# Designing a nanobody against ribosomal protein bS6

The surface this nanobody covers is a stretch of β-strands and neighboring loops, where aromatic and aliphatic side chains lie among charged ones. It belongs to the small ribosomal subunit protein bS6 of a Patescibacteria bacterium.

Target sequence: MDTVQRNYELTYILPGSLTDSEVAQLKTQVEQILKKFSAQVLKNEDWGRRPLAYTIVHEGKKQNDGVYTHVVFALEPSKAPALEREVYLSNVVMRHLLVVAEEVEEEVTPEA

Starting nanobody: EVQLVESGGGLVQAGGSLRLSCVASGINIENSLMAWYRQPPGNERDWVATILDWQPKYADSVKGRFTVSRDNAKNTLYLQMNSLEPEDTATYYCWDFVLEIWGQGTLVTVSS

The two are predicted to dock like this:
Amino acid sequence: MDTVQRNYELTYILPGSLTDSEVAQLKTQVEQILKKFSAQVLKNEDWGRRPLAYTIVHEGKKQNDGVYTHVVFALEPSKAPALEREVYLSNVVMRHLLVVAEEVEEEVTPEA
Amino acid sequence: EVQLVESGGGLVQAGGSLRLSCVASGINIENSLMAWYRQPPGNERDWVATILDWQPKYADSVKGRFTVSRDNAKNTLYLQMNSLEPEDTATYYCWDFVLEIWGQGTLVTVSS
Repeated sequence: MDTVQRNYELTYILPGSLTDSEVAQLKTQVEQILKKFSAQVLKNEDWGRRPLAYTIVHEGKKQNDGVYTHVVFALEPSKAPALEREVYLSNVVMRHLLVVAEEVEEEVTPEA
Repeated sequence: EVQLVESGGGLVQAGGSLRLSCVASGINIENSLMAWYRQPPGNERDWVATILDWQPKYADSVKGRFTVSRDNAKNTLYLQMNSLEPEDTATYYCWDFVLEIWGQGTLVTVSS
């Protein structure tokens, strides 16, 4: 039987000093973490590169810009703590917030 | 000292409207990535809306009913909630992604 899944929302910020190619590589690493835990991505939106209101120190470097991404995905709830721990320990993102989501109308997200 | 203070919650009948405010002190919110989240009774915190420089983003369940906005002169983030439903009952929080701070929350109760 399939396990019960719940929707989650992950918003994360990547270092803005990186090139677009480097940002894409980091986004791929986040997606690999999601895939490792069998998360089913329902929405993935780029919210853009922008100045940070306050400097973030990430891996010993000051970052004055960030690249924001918002992902909605389905996941077995028992896996959520481990997924978030992996995101945190990977140090790929400067900031993240993982919360549960209300049910989302299924949309066919265009394949990139 | 940095604080976010939510207000404007209360009891409203289904179909009604409320406007929530999140007043920031100690920071300038003009360039901040900020969001509204809500916590229904007995449940975990859900994403509601995020304000971006040129385009706000909304959870599917609130699109067309809720509007997030920012008044830079008053250093205040707003959430206009229309066509409220009992499912919108929750404590609403504002959040700053860079500083990683929450407000204290404001309770919204929607009666049927």

All structures here are computer models, and every effect on binding is predicted from them, not measured. Residues are numbered sequentially along each chain, not by an antibody scheme. Each step mutates the baseline, the best binder so far. Mutations come in pairs, so an outcome belongs to both together.

## Step 1: L52F + Q55H

What happens when two CDR2 positions receive aromatic rings?

Prediction: The pair is predicted to weaken binding. In the baseline, binder Leu52 rests against target Trp47 and Arg50, while binder Gln55 has no consistent partner. The variant cannot be placed reliably, so contacts do not explain the loss. The starting design stays.

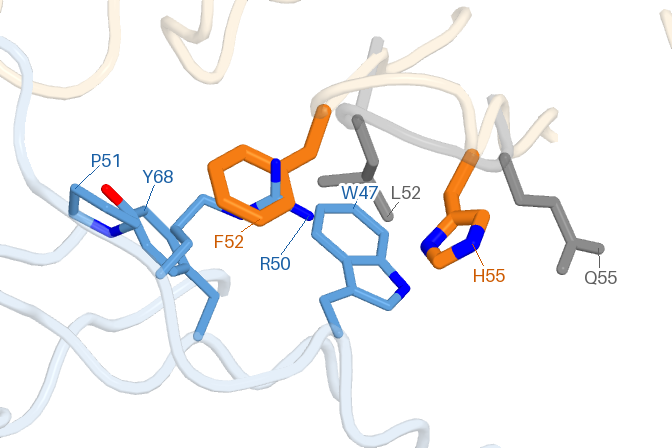
L52F + Q55H laid onto the baseline pose near target Trp47, Arg50 and Tyr68, with old side chains gray, new ones orange and target residues blue. Only one of the repeated predictions is pictured each time, with dashes for its possible hydrogen bonds; the description keeps to bonds found in a majority of the models.

## Step 2: K57Y + V98M

How does the binder fare with tyrosine in CDR2 and methionine in CDR3?

Prediction: It is predicted to bind more weakly, and the baseline stands. Binder Lys57 lies against target Trp47. Binder Val98 touches target Tyr54 and Ile56, and its backbone hydrogen-bonds to target Arg95. With no dependable model of the variant, either the lost charge or the added bulk could be responsible.

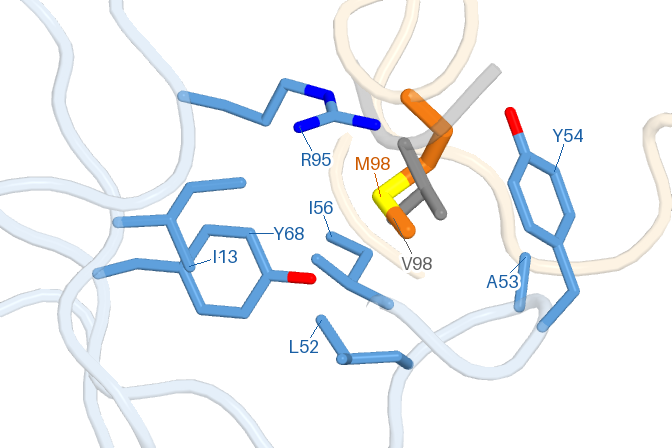
V98M near target Tyr54, Ile56 and Arg95.

## Step 3: L52F + F97L

What if CDR2 gains a phenylalanine while CDR3 loses one?

Prediction: The exchange is expected to enhance affinity. Binder Phe52 keeps leucine's contacts with target Trp47 and Arg50 and adds Tyr68. At binder position 97, phenylalanine touched target Thr11 and Leu97; leucine instead meets target Ile13, Arg95 and His96, with a backbone hydrogen bond to Arg95.

The whole binder shifts, bringing its Lys57 to target Glu9 and its Trp47 to target Val99, while its Asn28 loses a backbone hydrogen bond to target Tyr54. Since L52F also appears in step 1, its value may depend on the accompanying mutation. Both changes enter the baseline.

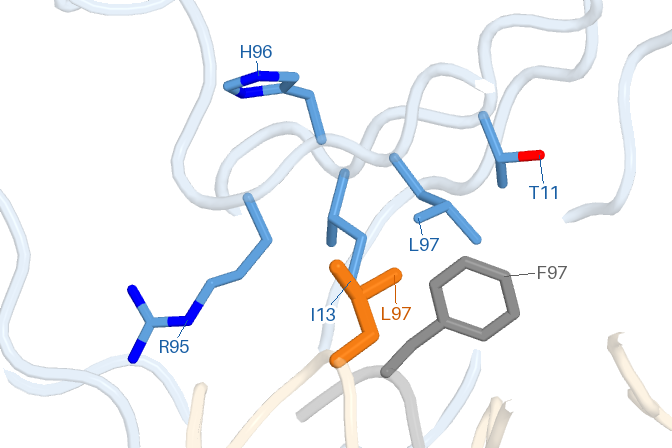
F97L among target Thr11, Ile13, Arg95, His96 and Leu97.

## Step 4: L97F + E100D

What follows from restoring CDR3's phenylalanine and shortening a nearby acid?

Prediction: Binding is predicted to weaken sharply, so neither mutation is kept. Baseline Leu97 and Glu100 both engage target Arg95, the latter through a salt bridge. The variant has no trustworthy placement, but a rigid ring may disturb the backbone hydrogen bond, and aspartate may not reach the arginine.

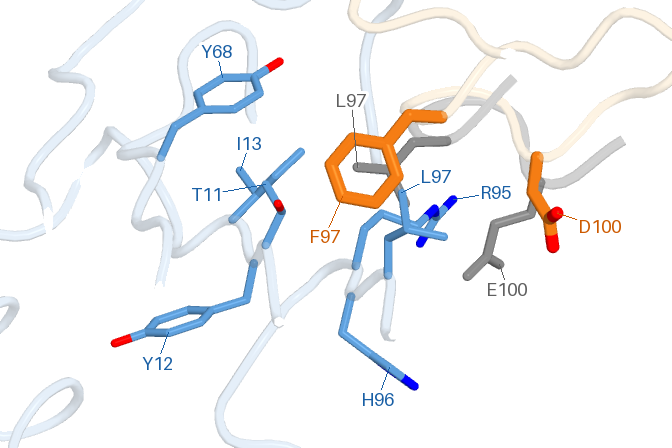
L97F + E100D beside target Ile13, Arg95 and His96.

## Step 5: L33I + L99I

Does it matter if leucines in CDR1 and CDR3 become their β-branched isomer?

Prediction: The change is expected to reduce affinity. Binder residue 33 moves from target Thr11 to Tyr68, while binder residue 99 stays against target Tyr54. Binder Asp60 trades one like-charged neighbor, target Glu102, for another, Glu103. These rearrangements offer no clear cause, and the baseline is unchanged.

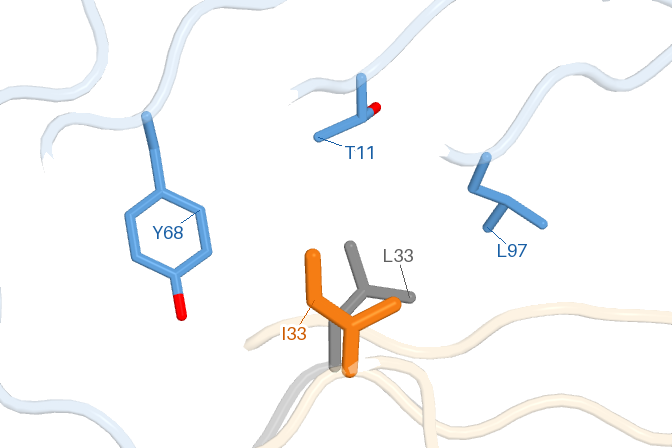
L33I with target Thr11, Tyr68 and Leu97.

## Step 6: D53Q + L97W

What is the effect of a neutral amide in CDR2 and tryptophan in CDR3?

Prediction: This variant is predicted to bind far more weakly and is set aside. The mutations remove the charge behind binder Asp53's salt bridge to target Arg50 and put a large ring system where binder Leu97 fits against target Ile13, Arg95 and His96. Lost attraction and crowding are plausible, though no reliable model confirms either.

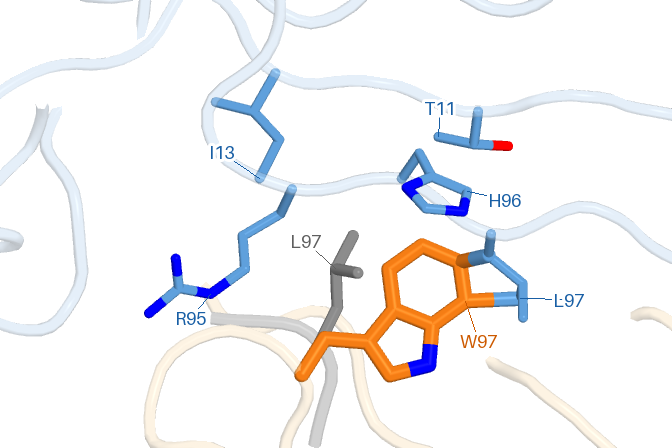
L97W near target Ile13, Arg95 and His96.

## Step 7: F52L + V98D

How does a return to leucine in CDR2 combine with aspartate in CDR3?

Prediction: A large drop in affinity is expected, and the baseline holds. The binder gives up the ring that spans target Trp47, Arg50 and Tyr68, and the valine lying against target Leu52, Tyr54 and Ile56. The new arrangement is uncertain; a short acid might be buried there without reaching hydrogen-bond partners.

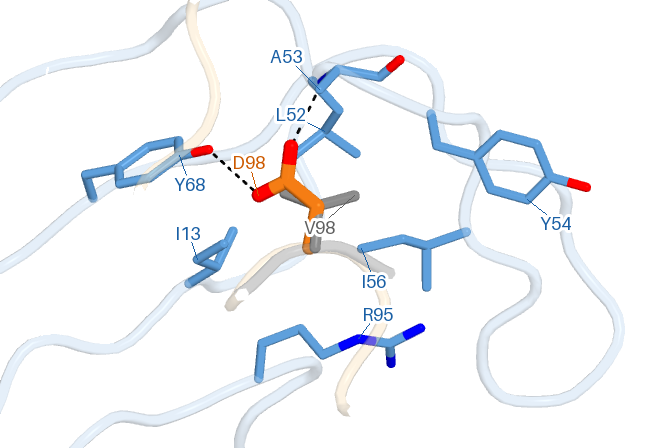
V98D near target Leu52, Tyr54, Ile56 and Tyr68.

## Step 8: N31L + K57R

What comes of a hydrophobic residue in CDR1 and a different base in CDR2?

Prediction: Together they are predicted to strengthen binding. Binder Asn31 only grazed target Pro51 and Tyr68, whereas leucine settles against target Ala53. Binder Arg57 preserves lysine's salt bridge to target Glu9, and binder Asp60 is no longer close to target Glu102. Added packing and eased repulsion may both contribute. The pair is carried forward.

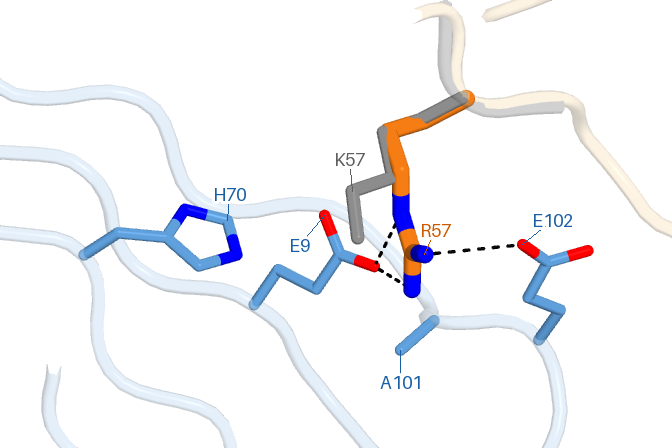
K57R with target Glu9, His70 and Glu102.

## Step 9: R57I + L97V

What do β-branched side chains do at these CDR2 and CDR3 positions?

Prediction: They are predicted to weaken binding greatly. Binder Ile57 cannot form the salt bridge and scarcely reaches target Glu9. Binder Val97 touches target Leu97 but loses target Ile13, Arg95 and His96, including the backbone hydrogen bond. Two anchors appear to loosen at once, and neither mutation is retained.

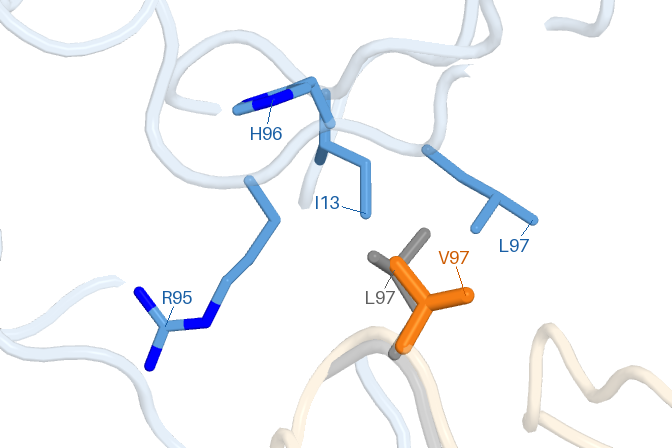
L97V beside target Ile13, Arg95, His96 and Leu97.

## Step 10: F52V + V98A

What if hydrophobic residues in CDR2 and CDR3 both shrink?

Prediction: Much weaker binding is predicted, leaving the baseline in place. Binder Phe52 covers target Trp47, Arg50 and Tyr68, and binder Val98 meets target Tyr54 and Ile56. Smaller side chains probably cover less of these patches, although the variant yields no convincing complex to inspect.

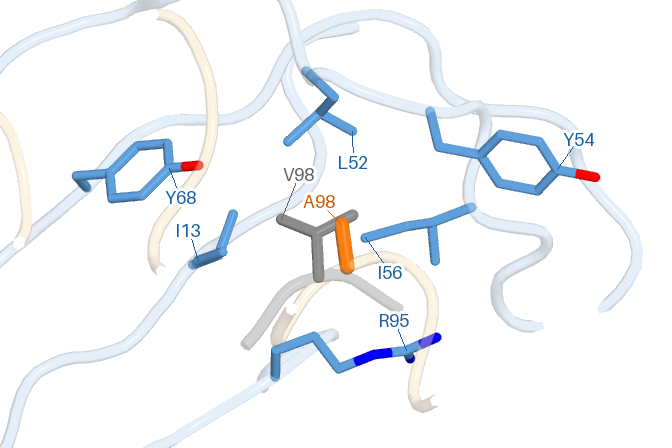
V98A near target Tyr54, Ile56 and Arg95.

## Step 11: L97M + L99A

How does CDR3 respond when one leucine becomes methionine and another alanine?

Prediction: The design is predicted to bind more tightly and becomes the baseline. Binder Met97 retains leucine's contacts and backbone hydrogen bond while adding target Thr11 and Leu97, suggesting that a flexible, unbranched chain follows the strands well. Binder Ala99 still touches target Tyr54 despite its size, and binder Ile27 gains target Ala53.

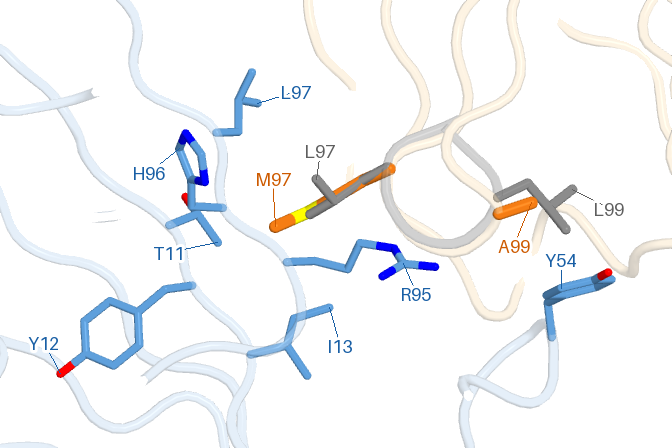
L97M + L99A with target Thr11, Ile13, Tyr54, Arg95 and Leu97.

## Step 12: N28P + V98E

What results from proline in CDR1 and glutamate in CDR3?

Prediction: The pair is expected to enhance affinity, and both are adopted. Binder Pro28 rests on target Ala53, which asparagine only brushed. Binder Glu98 keeps the backbone bond to target Arg95 and adds hydrogen bonds to target Tyr68 and the backbone of target Ala53 and Tyr54.

The target loop thus offers polar partners as well as hydrophobic ones. Glutamate may reach them where the shorter aspartate of step 7 cannot, though the two variants also differ elsewhere.

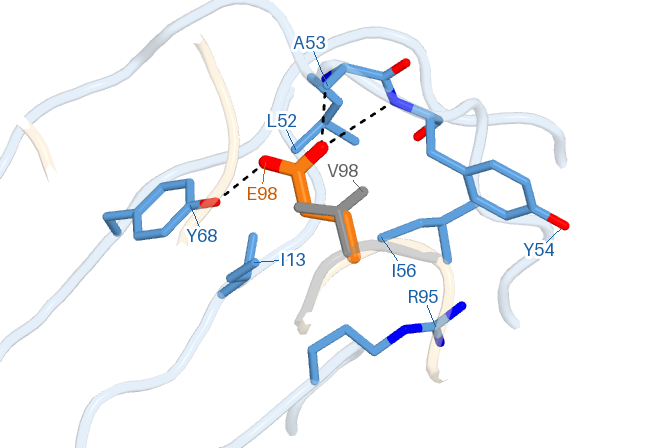
V98E among target Ala53, Tyr54, Tyr68 and Arg95.

## Step 13: I27T + A99E

What happens when nonpolar residues in CDR1 and CDR3 turn polar?

Prediction: Affinity is expected to fall steeply, so the baseline remains. Binder Thr27 hydrogen-bonds to the backbone of target Ala53 but loses isoleucine's packing against Ala53 and Tyr54. Binder Glu99 still touches target Tyr54, now as the middle of three consecutive acids. The new bond may not repay the lost packing and clustered charge.

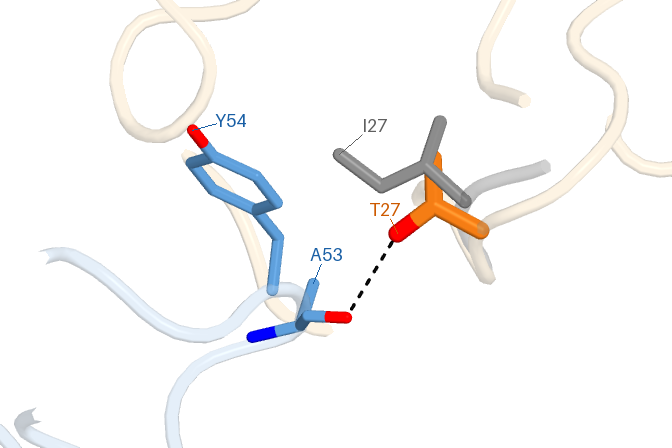
I27T beside target Ala53 and Tyr54.

## Step 14: M97L + E98Q

How do two conservative replacements in CDR3 compare with the baseline?

Prediction: The variant is predicted to bind much more weakly and is dropped. Binder Leu97 lacks methionine's contacts with target Thr11 and Ile13, and binder Val2 leaves target Tyr54. Binder Gln98 still hydrogen-bonds to target Ala53, Tyr54 and Tyr68, though a neutral amide may do so less strongly than a carboxylate. The contacts only partly explain so large a loss.

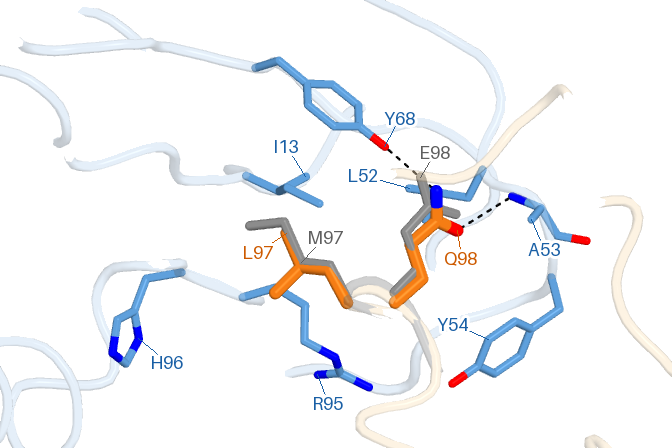
M97L + E98Q with target Ile13, Ala53, Tyr54, Tyr68 and Arg95.

## Step 15: M97Q + A99V

What if CDR3 takes glutamine for methionine and valine for alanine?

Prediction: This is expected to reduce affinity substantially, and neither change is kept. Binder Gln97 hydrogen-bonds to the backbone of target Thr11 and keeps its backbone bond to target Arg95, but its packing narrows to target Ile13. Binder Val99 stays on target Tyr54. Methionine's nonpolar character may therefore matter as well as its length.

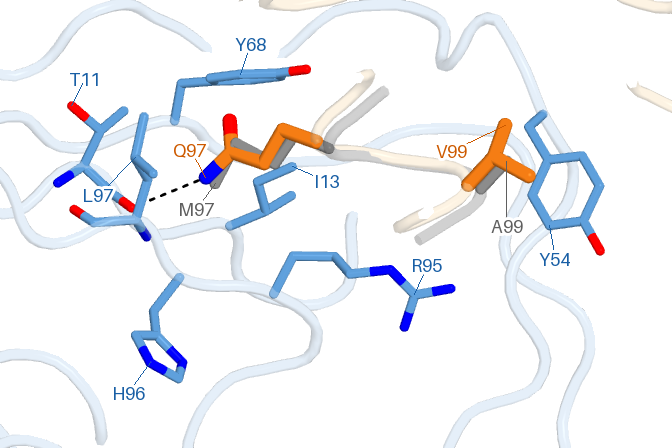
M97Q + A99V near target Thr11, Ile13, Tyr54 and Arg95.

## Step 16: S32A + P56I

What follows when CDR1 loses a hydroxyl and CDR2 loses a proline?

Prediction: These mutations are predicted to strengthen binding and join the baseline. Neither position makes much contact before or after, so the effect may be indirect, perhaps through loop shape. Binder Asp53 gains packing against target Arg50, and binder Gln55 against target Trp47. Meanwhile, binder Leu33 draws back from target Thr11 and Leu97, and binder Glu98 from target Leu52.

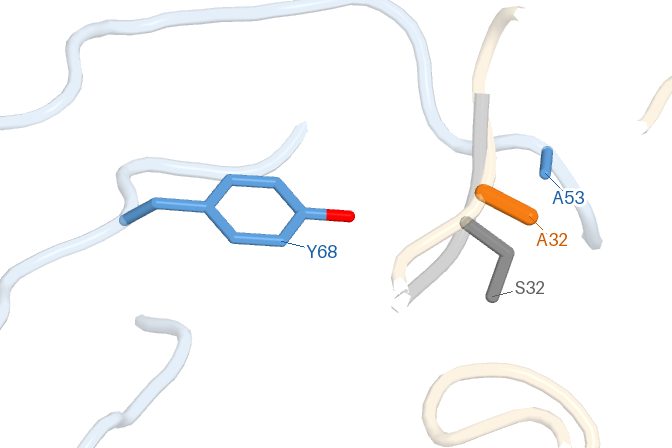
S32A near target Ala53 and Tyr68.

## Step 17: L33W + R57Y

How do large aromatic side chains fare in CDR1 and CDR2?

Prediction: Far weaker binding is predicted, and the baseline is retained. Binder Leu33 only skims target Thr11 and Leu97, but that need not mean there is room for tryptophan. Tyrosine also cannot replace binder Arg57's salt bridge to target Glu9. Both explanations are tentative because the variant's position is unresolved.

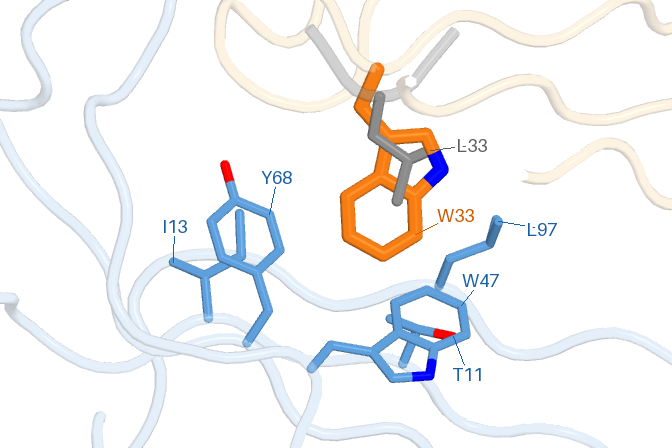
L33W near target Thr11, Trp47, Tyr68 and Leu97.

## Step 18: F52I + E98I

What does isoleucine do in place of a CDR2 ring and a CDR3 acid?

Prediction: The pair is predicted to weaken binding severely and is not adopted. Binder Ile52 touches target Thr11 and Trp47 but loses Arg50 and Tyr68. Binder Ile98 lies against target Tyr54 and Ile56, much as valine did, without glutamate's hydrogen bond to target Tyr68. Releasing that tyrosine from both positions may be costly.

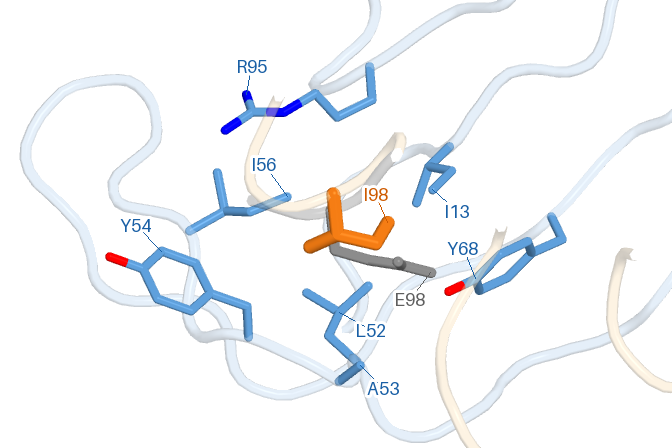
E98I among target Tyr54, Ile56, Tyr68 and Arg95.

## The resulting design

The best design is the baseline from step 16, which is predicted to bind far more tightly than the starting nanobody. It carries N28P + N31L + S32A + L52F + P56I + K57R + F97M + V98E + L99A.

Final sequence: EVQLVESGGGLVQAGGSLRLSCVASGIPIELALMAWYRQPPGNERDWVATIFDWQIRYADSVKGRFTVSRDNAKNTLYLQMNSLEPEDTATYYCWDMEAEIWGQGTLVTVSS

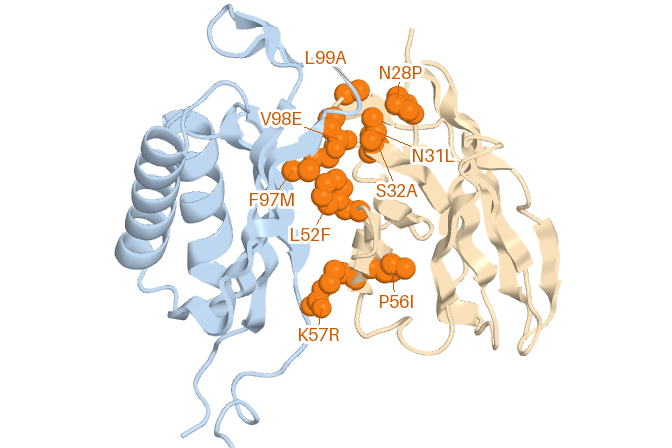
The final complex, with the target pale blue, the binder pale orange and side chains that differ from the start as orange spheres.

## What this target wants from a binder

Within the limits of paired mutations, the predictions favor an interface centered on CDR3. Binder position 97 does best with flexible, nonpolar methionine lying across target Thr11, Ile13, Arg95, His96 and Leu97. Binder position 98 favors glutamate, which reaches target Tyr68. Both make backbone hydrogen bonds to target Arg95, which also forms a salt bridge with binder Glu100. Alanine suffices at binder position 99.

In CDR2, the models favor phenylalanine at 52 against target Trp47, Arg50 and Tyr68, supported by complementary charges: binder Asp53 for target Arg50, and binder Arg57 for target Glu9. In CDR1, they favor nonpolar residues at 27, 28 and 31 around target Ala53 and Tyr54.

The changes to avoid in the binder are those that accompany weaker predicted binding: aromatic, short or polar side chains at 97, replacing Glu98 even with glutamine, shrinking Phe52, removing the charge at 53 or 57, and making 27 and 99 polar together.